# Design review: a nanobody against a Balneolaceae PIN domain-containing protein

Target, a PIN domain-containing protein from Balneolaceae: MTFLDTNICLDLLAKRSPWHEDAEQLVAFHIKKSMKLGVSTISIPILTFLLKRYHKEIDTKNVLCNLIKFIGLLDVNRKMTEAAINSTWKDIEDCMQYECARYHNALMIITRNKQDFNQSEIPVMTSAEWVKEFCN

Starting nanobody, numbered sequentially along the chain: QVQLQESGGGLVQAGGSLRLSCAASGTTIDRYNLGWYRQAPGKERELVAGISVFGVPDYADSVKSRFTISRDNAKNTVYLQMNSLKPEDTAVYYCAARRLADLSIMYWGQGTQVTVSS

Predicted starting complex, target first:
């Protein structure tokens, strides 16, 4: 399973240049090869807030409903949350995503900012790096 | 293989409205990015509006706020509502589809003529 940081989902949904094309190719390749994608439940309220800022005419609930048909929605529980709060990570949200990815046996984390996951024991790539490495 | 058929084109006066429809067959559209392109005589085909598999629309700057793309997966149909039409909107309008799982292949309709008179 490949775990997506919230910013990758936003690149995909809001068509953010220049990152959108690589994010879409990454998702397309996973679907084509029947490889699993995952995103944490904590990403949903963040995406809800950000998508409304990009386009007030977007039906945000429908968009997110369609997203989770292609990307697995992964639970974040109390234990993962407590681990993030007690961690040395600067950003609790990023650590919660990491704990979610680890608990659900992710093989890779995809993010726009690899430095935010510099303490990860799971391999970390950008969408561009993943596409370059695996989509040839 | 998806097949696309446009309808709703015609002659309209400037300031008027048209609604284009594109009916898909051969498969369901729920896994497709959909769009409308147009081509005026002597010009290259250009993107007018797209709507992703997630339901997020995007528009060319020249049609923003005047045109609205929508999709109805239950009817296997994509629409383009065109308001406040201008003579420069005159073109053949093409429906296009691209499966999310295979971004290298674009499927095209036959096109429908839209003519905007002054």
């Amino acid at each position: 399973m490949t775990f997506l940081d919230t910013n990758i989902c936003l690149d995909l949904l809001a068509k953010r240049s220049p990152w959108h094309e690589d994010a879409e190719q990454l998702v397309a390749f996973h679907i084509k090869k029947s490889m699993k994608l995952g995103v944490s439940t904590i990403s949903i309220p963040i995406l809800t807030f950000l998508l409304k800022r990009y386009h007030k005419e977007i039906d945000t609930k429908n968009v997110l409903c369609n997203l989770i048909k292609f990307i697995g929605l992964l639970d974040v529980n109390r234990k993962m949350t407590e681990a993030a709060i007690n961690s040395t990570w600067k950003d609790i949200e990023d650590c919660m995503q990491y704990e979610c990815a680890r608990y659900h046996n992710a093989l890779m984390i995809i993010t726009r900012n690899k430095q935010d996951f510099n303490q990860s024991e799971i391999p970390v790539m950008t969408s561009a790096e993943w596409v370059k490495e695996f989509c040839n | 293989q998806v097949q696309l058929q446009e309808s709703g084109g015609g002659l309209v006066q400037a300031g008027g409205s048209l609604r284009l429809s594109c009916a898909a067959s051969g498969t369901t559209i729920d896994r497709y990015n959909l769009g409308w392109y147009r081509q005026a005589p002597g010009k290259e085909r250009e993107l007018v509006a797209g709507i992703s598999v997630f339901g997020v629309p995007d528009y060319a700057d020249s049609v923003k706020s005047r045109f609205t793309i929508s999709r109805d997966n239950a009817k296997n149909t994509v629409y383009l509502q065109m308001n406040s039409l201008k003579p420069e909107d005159t073109a053949v309008y093409y429906c296009a589809a691209r499966r999310l799982a295979d971004l290298s292949i674009m499927y095209w309709g036959q096109g429908t003529q839209v003519t905007v008179s002054s």

Every structure here, and every gain, loss or tie, is estimated by computation rather than measured.

## CDR3 position 100

L100G — predicted call: far worse. In the starting design, the binder's L100 lies against target I31 and F70, a natural match of nonpolar side chains. The candidate cannot be placed on the target with confidence, so its contacts are unknown. Glycine presumably gives up that packing and may also loosen the loop. The starting design remains the incumbent.

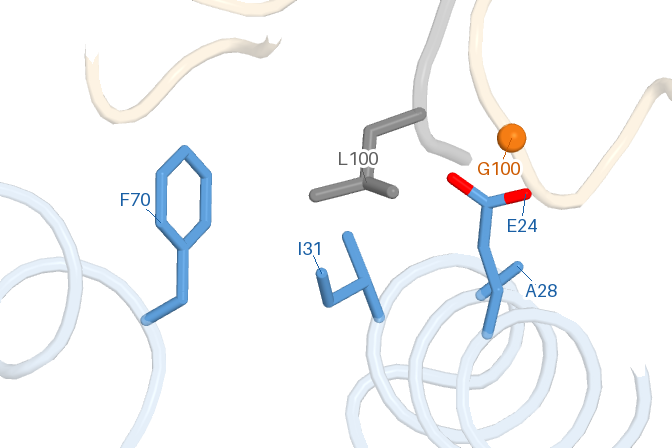
L100G is laid onto the earlier design's pose, with the old side chain in gray, the new residue in orange and target E24, A28, I31 and F70 in blue. Dashes in these pictures mark polar contacts in a single prediction; the text counts only contacts that most of the models share.

## CDR2 positions 55 and 56, and CDR3 position 99

The predicted affinity of the G55Y candidate, set against the incumbent, comes out about even. The binder's G55 only grazes target V63 and N66, whereas tyrosine rests against N66. Elsewhere, binder A101 picks up target K32, but binder F54 loses both its packing and its backbone hydrogen bond with N66. The gains and losses may cancel, and the change is not kept.

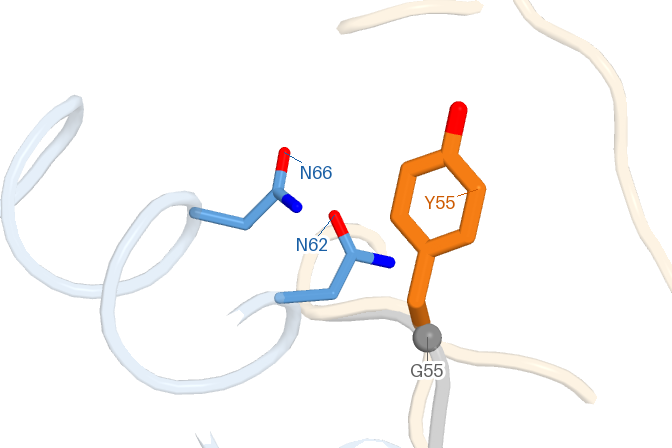
G55Y is shown with target N62 and N66.

Annotation for R99L: predicted to enhance affinity. Neither arginine nor leucine at this CDR3 position keeps a steady hold on the target, so the effect is probably indirect. Binder D102 gains a salt bridge with target K32, while binder R31 stops packing against target F70. The loop may settle differently, although the contacts do not establish a cause. R99L enters the incumbent.

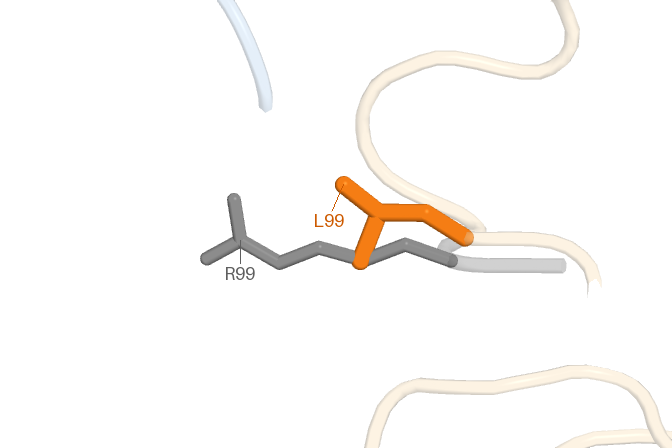
R99L is shown with no target residue near enough to draw.

V56M — predicted call: better. The binder's valine already touches target H55, I58 and V63. Methionine keeps these and extends to target L13 and L51, and the neighbouring binder P57 now meets I58. A longer, flexible nonpolar side chain seems to fill a largely hydrophobic recess that valine only partly occupies. V56M is carried forward with R99L.

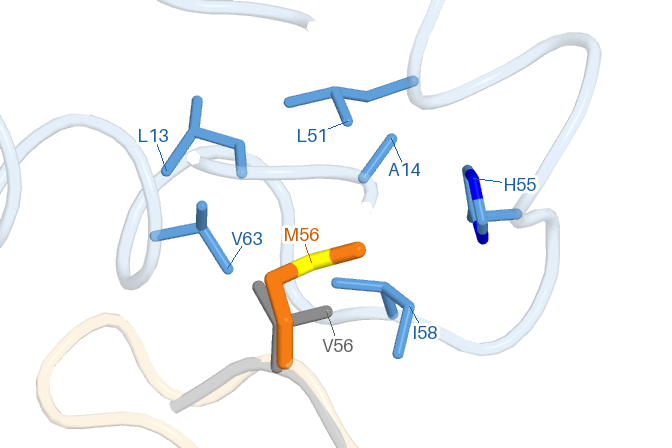
V56M is shown among target L13, A14, L51, H55, I58 and V63.

## Around target I31, K32 and N66

Set against the incumbent, the A101W candidate comes out far behind in computed affinity. The alanine in CDR3 sits against target I31, and tryptophan does the same without gaining another partner. The contacts alone do not explain so large a drop. One plausible reading is that the bulky indole has too little room beside the target helix. Alanine stays.

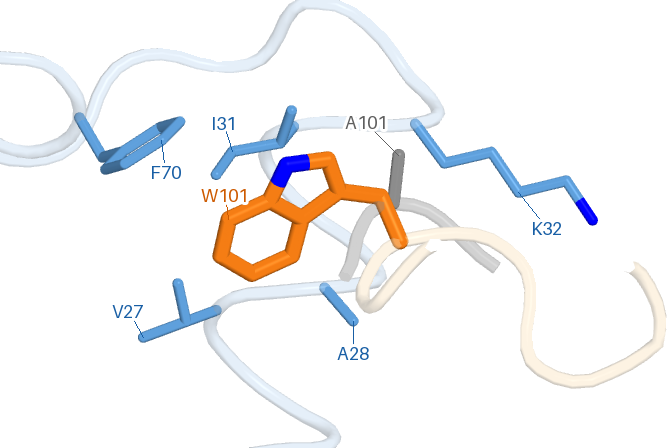
A101W is shown with target V27, A28, I31, K32 and F70.

Annotation for R31P/G55S/A101S: predicted to reduce affinity. In CDR1, proline only brushes target F70, as arginine did. Binder S55 adds hydrogen bonds to target N62 and N66, and binder S101 touches target K32 as well as I31, but the salt bridge from binder D102 to K32 disappears. That loss or proline's backbone constraint could contribute, though the changes cannot be separated here. The candidate is dropped despite its added hydrogen bonds.

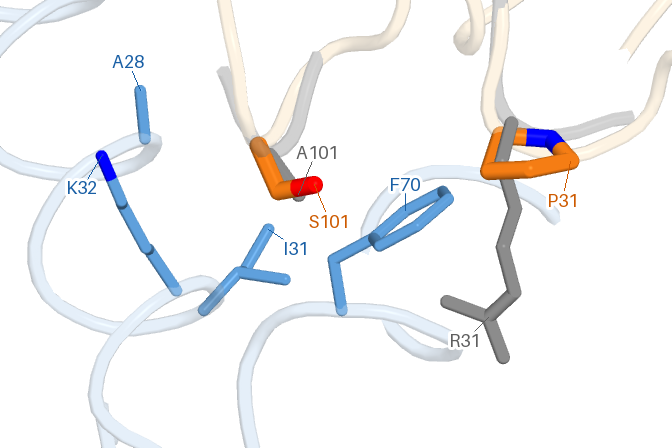
A101S and R31P are shown with target A28, I31, K32 and F70.

F54Y/G55Y — predicted call: better. In CDR2, Y54 retains the phenylalanine's packing against target L13, L67 and F70, but gives up target L12 and N66, including the backbone hydrogen bond. Binder Y55 now covers N66, which glycine hardly reached. The two rings may share this surface more comfortably than one. G55Y alone was neutral, which points toward F54Y or the pairing, but that test used an earlier incumbent and does not settle the credit. Both changes are kept.

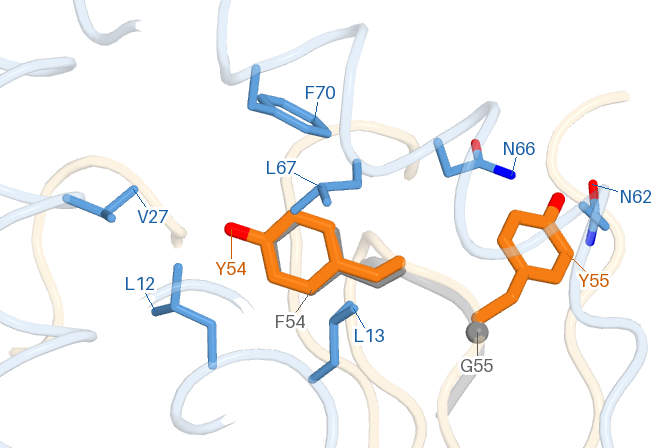
F54Y/G55Y is shown with target L12, L13, V27, N62, N66, L67 and F70.

## CDR1 and CDR3 position 101

The modelled affinity of the T28S/D30E/A101S candidate comes out about level with the incumbent's. Binder position 28 has no lasting target contact as threonine or serine, and position 30 only skims target F70 with either acidic side chain. In this incumbent A101 already touches target I31 and K32, and serine does likewise. These conservative changes leave the contacts as they were, and none is adopted.

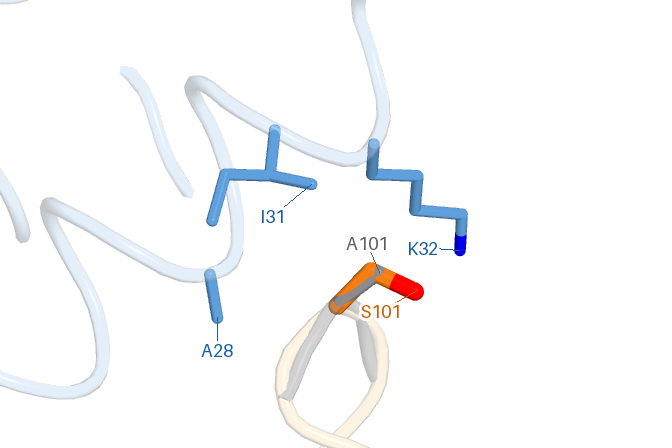
The A101S change of this candidate is shown with target A28, I31 and K32.

Annotation for T28S/A101S: predicted to be roughly affinity-neutral. Binder S28 again makes no steady contact, and S101 keeps the alanine's partners, target I31 and K32. The outcome is the same with or without D30E, which suggests that the length of the acidic side chain matters little at this edge of the interface. The incumbent stands.

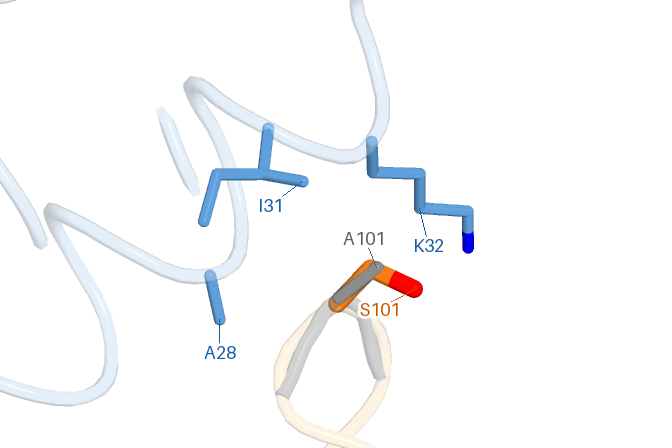
A101S, from the T28S/A101S candidate, is shown beside target A28, I31 and K32.

## Across the CDR2 and CDR3 contact surfaces

L100E — predicted call: far worse. The binder's leucine packs against target I31 and F70, while glutamate makes only glancing contact with target V27, A28 and I31. Over in CDR2, binder D58 loses its salt bridge with target K15. A carboxylate is costly to strip of water beside a nonpolar patch, and the mismatch may disturb the wider interface. Together with L100G, this argues for a substantial hydrophobic side chain here, and leucine is retained.

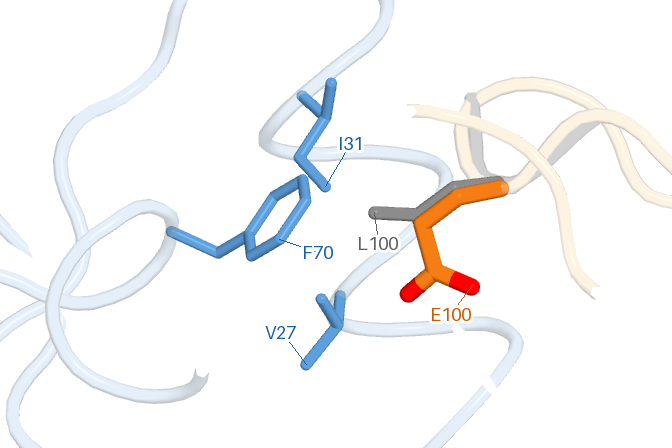
L100E is shown with target V27, I31 and F70.

The expected affinity of the Y55L/D58Q/L103H candidate falls far behind the incumbent's. Binder L55 keeps the tyrosine's contact with target N66 and adds N62. Binder Q58 still lies against target K15, but a neutral hydrogen bond replaces the salt bridge. In CDR3, H103 holds on to target E24 and Q25 and loses the leucine's contact with A28. The missing charge pair and the reduced nonpolar packing are both plausible causes, though neither is isolated. All three changes are discarded.

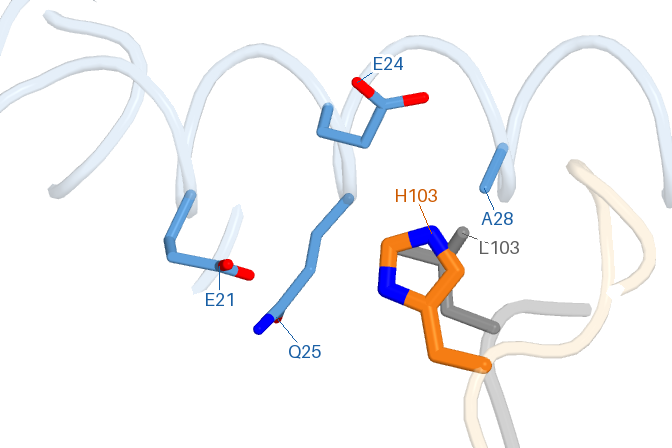
L103H is shown with target E21, E24, Q25 and A28.

Annotation for M56L: predicted to reduce affinity sharply. The binder's leucine still meets target L13, H55, I58 and V63, but no longer reaches target L51. Valine also lacked that contact. Since all three side chains are nonpolar, shape is the likely distinction: unbranched methionine can thread farther into the recess than either branched residue. M56 remains.

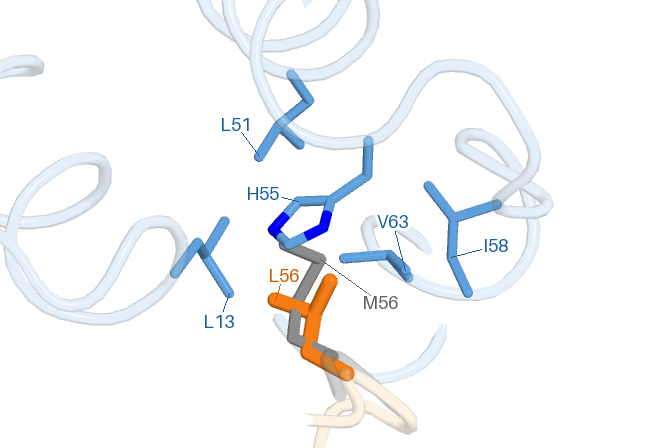
M56L is shown among target L13, L51, H55, I58 and V63.

A101S — predicted call: no real difference. Tested alone, the binder's serine lies against target I31 and K32 just as alanine does. Given the result with tryptophan, small size appears to matter more here than the presence of a hydroxyl. The incumbent is unchanged.

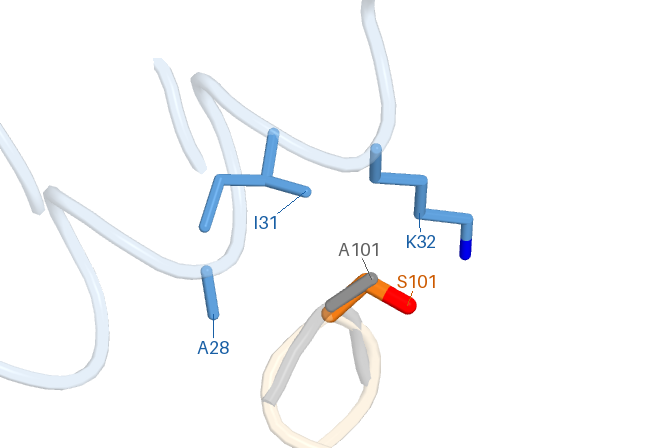
A101S is shown with target A28, I31 and K32.

Against the incumbent, the D30L/Y55H/M56F candidate comes out behind in predicted affinity. Binder position 30 stays at the fringe of target F70. The histidine at binder position 55 keeps target N66 and adds packing and a hydrogen bond with target N62. Binder F56 retains target L13, H55, I58 and V63, but exchanges L51 for A14. Losing L51 fits the pattern seen with valine and leucine, although the accompanying changes prevent a firm attribution. Nothing is carried forward.

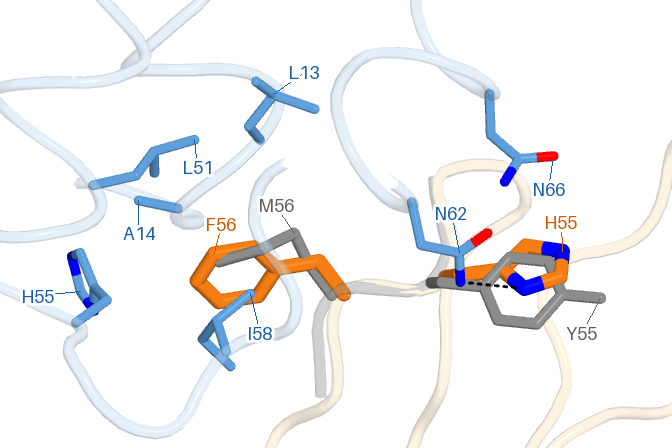
M56F and Y55H are shown with target L13, A14, L51, H55, I58, N62 and N66.

Annotation for R31Y/Y55K/L100Y: predicted to be strongly affinity-reducing. In the incumbent, R31 lightly touches target I31 and F70, L100 packs against the same pair, and Y55 rests on target N66. The candidate yields no reliable bound arrangement, so new contacts cannot be assigned. Two tyrosines might crowd the nonpolar patch, or lysine might be a poor substitute for the ring at 55, but both ideas are conjecture. The incumbent holds.

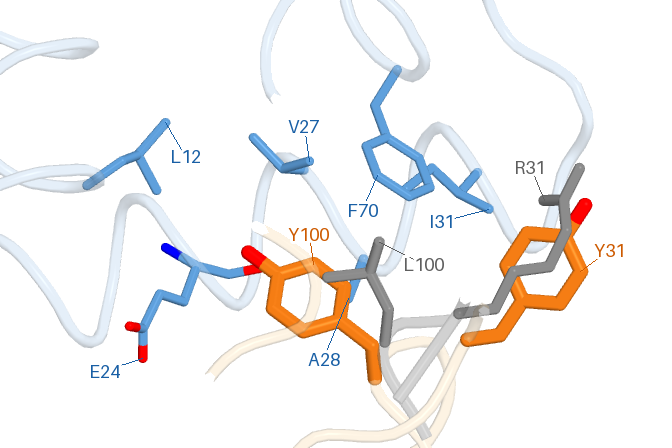
L100Y and R31Y are shown with target L12, E24, V27, A28, I31 and F70.

Y55F/A101S/I105T — predicted call: better. Binder F55 sits on target N66 as tyrosine did, and S101 keeps target I31 and K32. Position 105 in CDR3 has no consistent target contact before or after. Binder D102 loses its salt bridge with K32, so that pair appears dispensable, and the contacts do not explain the gain. Because A101S alone was neutral on this same incumbent, the benefit probably involves Y55F, I105T or a combined effect. All three changes enter the incumbent.

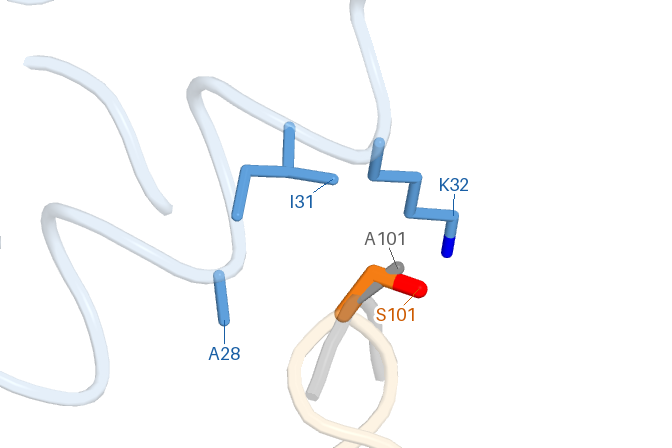
A101S, from the Y55F/A101S/I105T candidate, is shown with target A28, I31 and K32.

The computed affinity of the Y54S/F55W/L103F candidate, set against the incumbent, comes out far behind. Before the changes, binder Y54 lies against target L13, L67 and F70, binder F55 against N66, and binder L103 against E24, Q25 and A28. The candidate's placement is too uncertain to give contacts. Serine removes the ring from a hydrophobic patch, a likely cost, but the larger side chains at 55 and 103 could also interfere. The candidate is set aside.

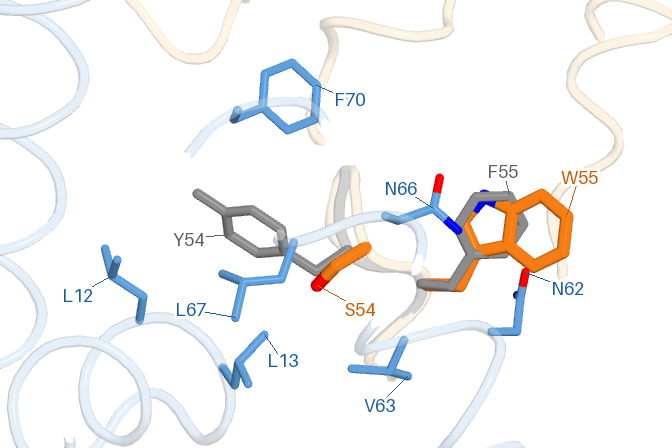
Y54S and F55W are laid onto the earlier design's pose, with target L12, L13, N62, V63, N66, L67 and F70.

## The whole interface

The best design overall carries F54Y/G55F/V56M/R99L/A101S/I105T. It is predicted to bind far better than the starting nanobody, and its interface is modelled with confidence.

Final sequence: QVQLQESGGGLVQAGGSLRLSCAASGTTIDRYNLGWYRQAPGKERELVAGISVYFMPDYADSVKSRFTISRDNAKNTVYLQMNSLKPEDTAVYYCAARLLSDLSTMYWGQGTQVTVSS

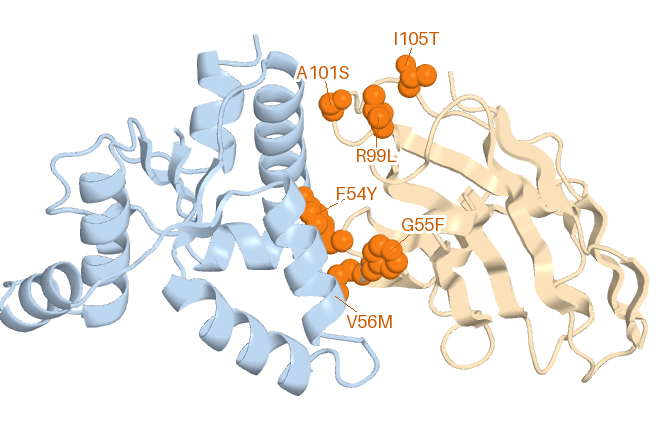
The whole final complex is shown with the target in pale blue, the binder in pale orange and the side chains that differ from the start as orange spheres.

The predictions favor a binder that covers this target's nonpolar helical surface with both CDR2 and CDR3. In CDR2, that means an aromatic ring at 54 against target L13, L67 and F70, and methionine at 56 reaching target L51 in the recess lined by L13, H55, I58 and V63. Binder V53 and P57 add packing against target F70 and I58, respectively. Phenylalanine or tyrosine at binder position 55 fits over target N66, although neither shows a benefit in isolation. Aspartate at 58 is worth keeping opposite target K15, with the caveat that it was only replaced alongside other changes.

In CDR3, the predictions favor leucine at 100 against target I31 and F70, and a small residue, alanine or serine, at 101 beside target I31 and K32. Leucine at 103 lies along target E24, Q25 and A28, and its support comes only from combined changes. Leucine is also preferred to arginine at binder position 99, despite having no steady contact of its own.

The clearest predicted liabilities in the binder are glycine or glutamate at 100, tryptophan at 101, and valine or leucine in place of methionine at 56. Removing the ring at 54 is a probable one. The conservative CDR1 changes offer no predicted gain, and candidates with extra hydrogen bonds to target N62 or N66 still lose ground, so the predictions favor securing the hydrophobic fit before adding polar contacts.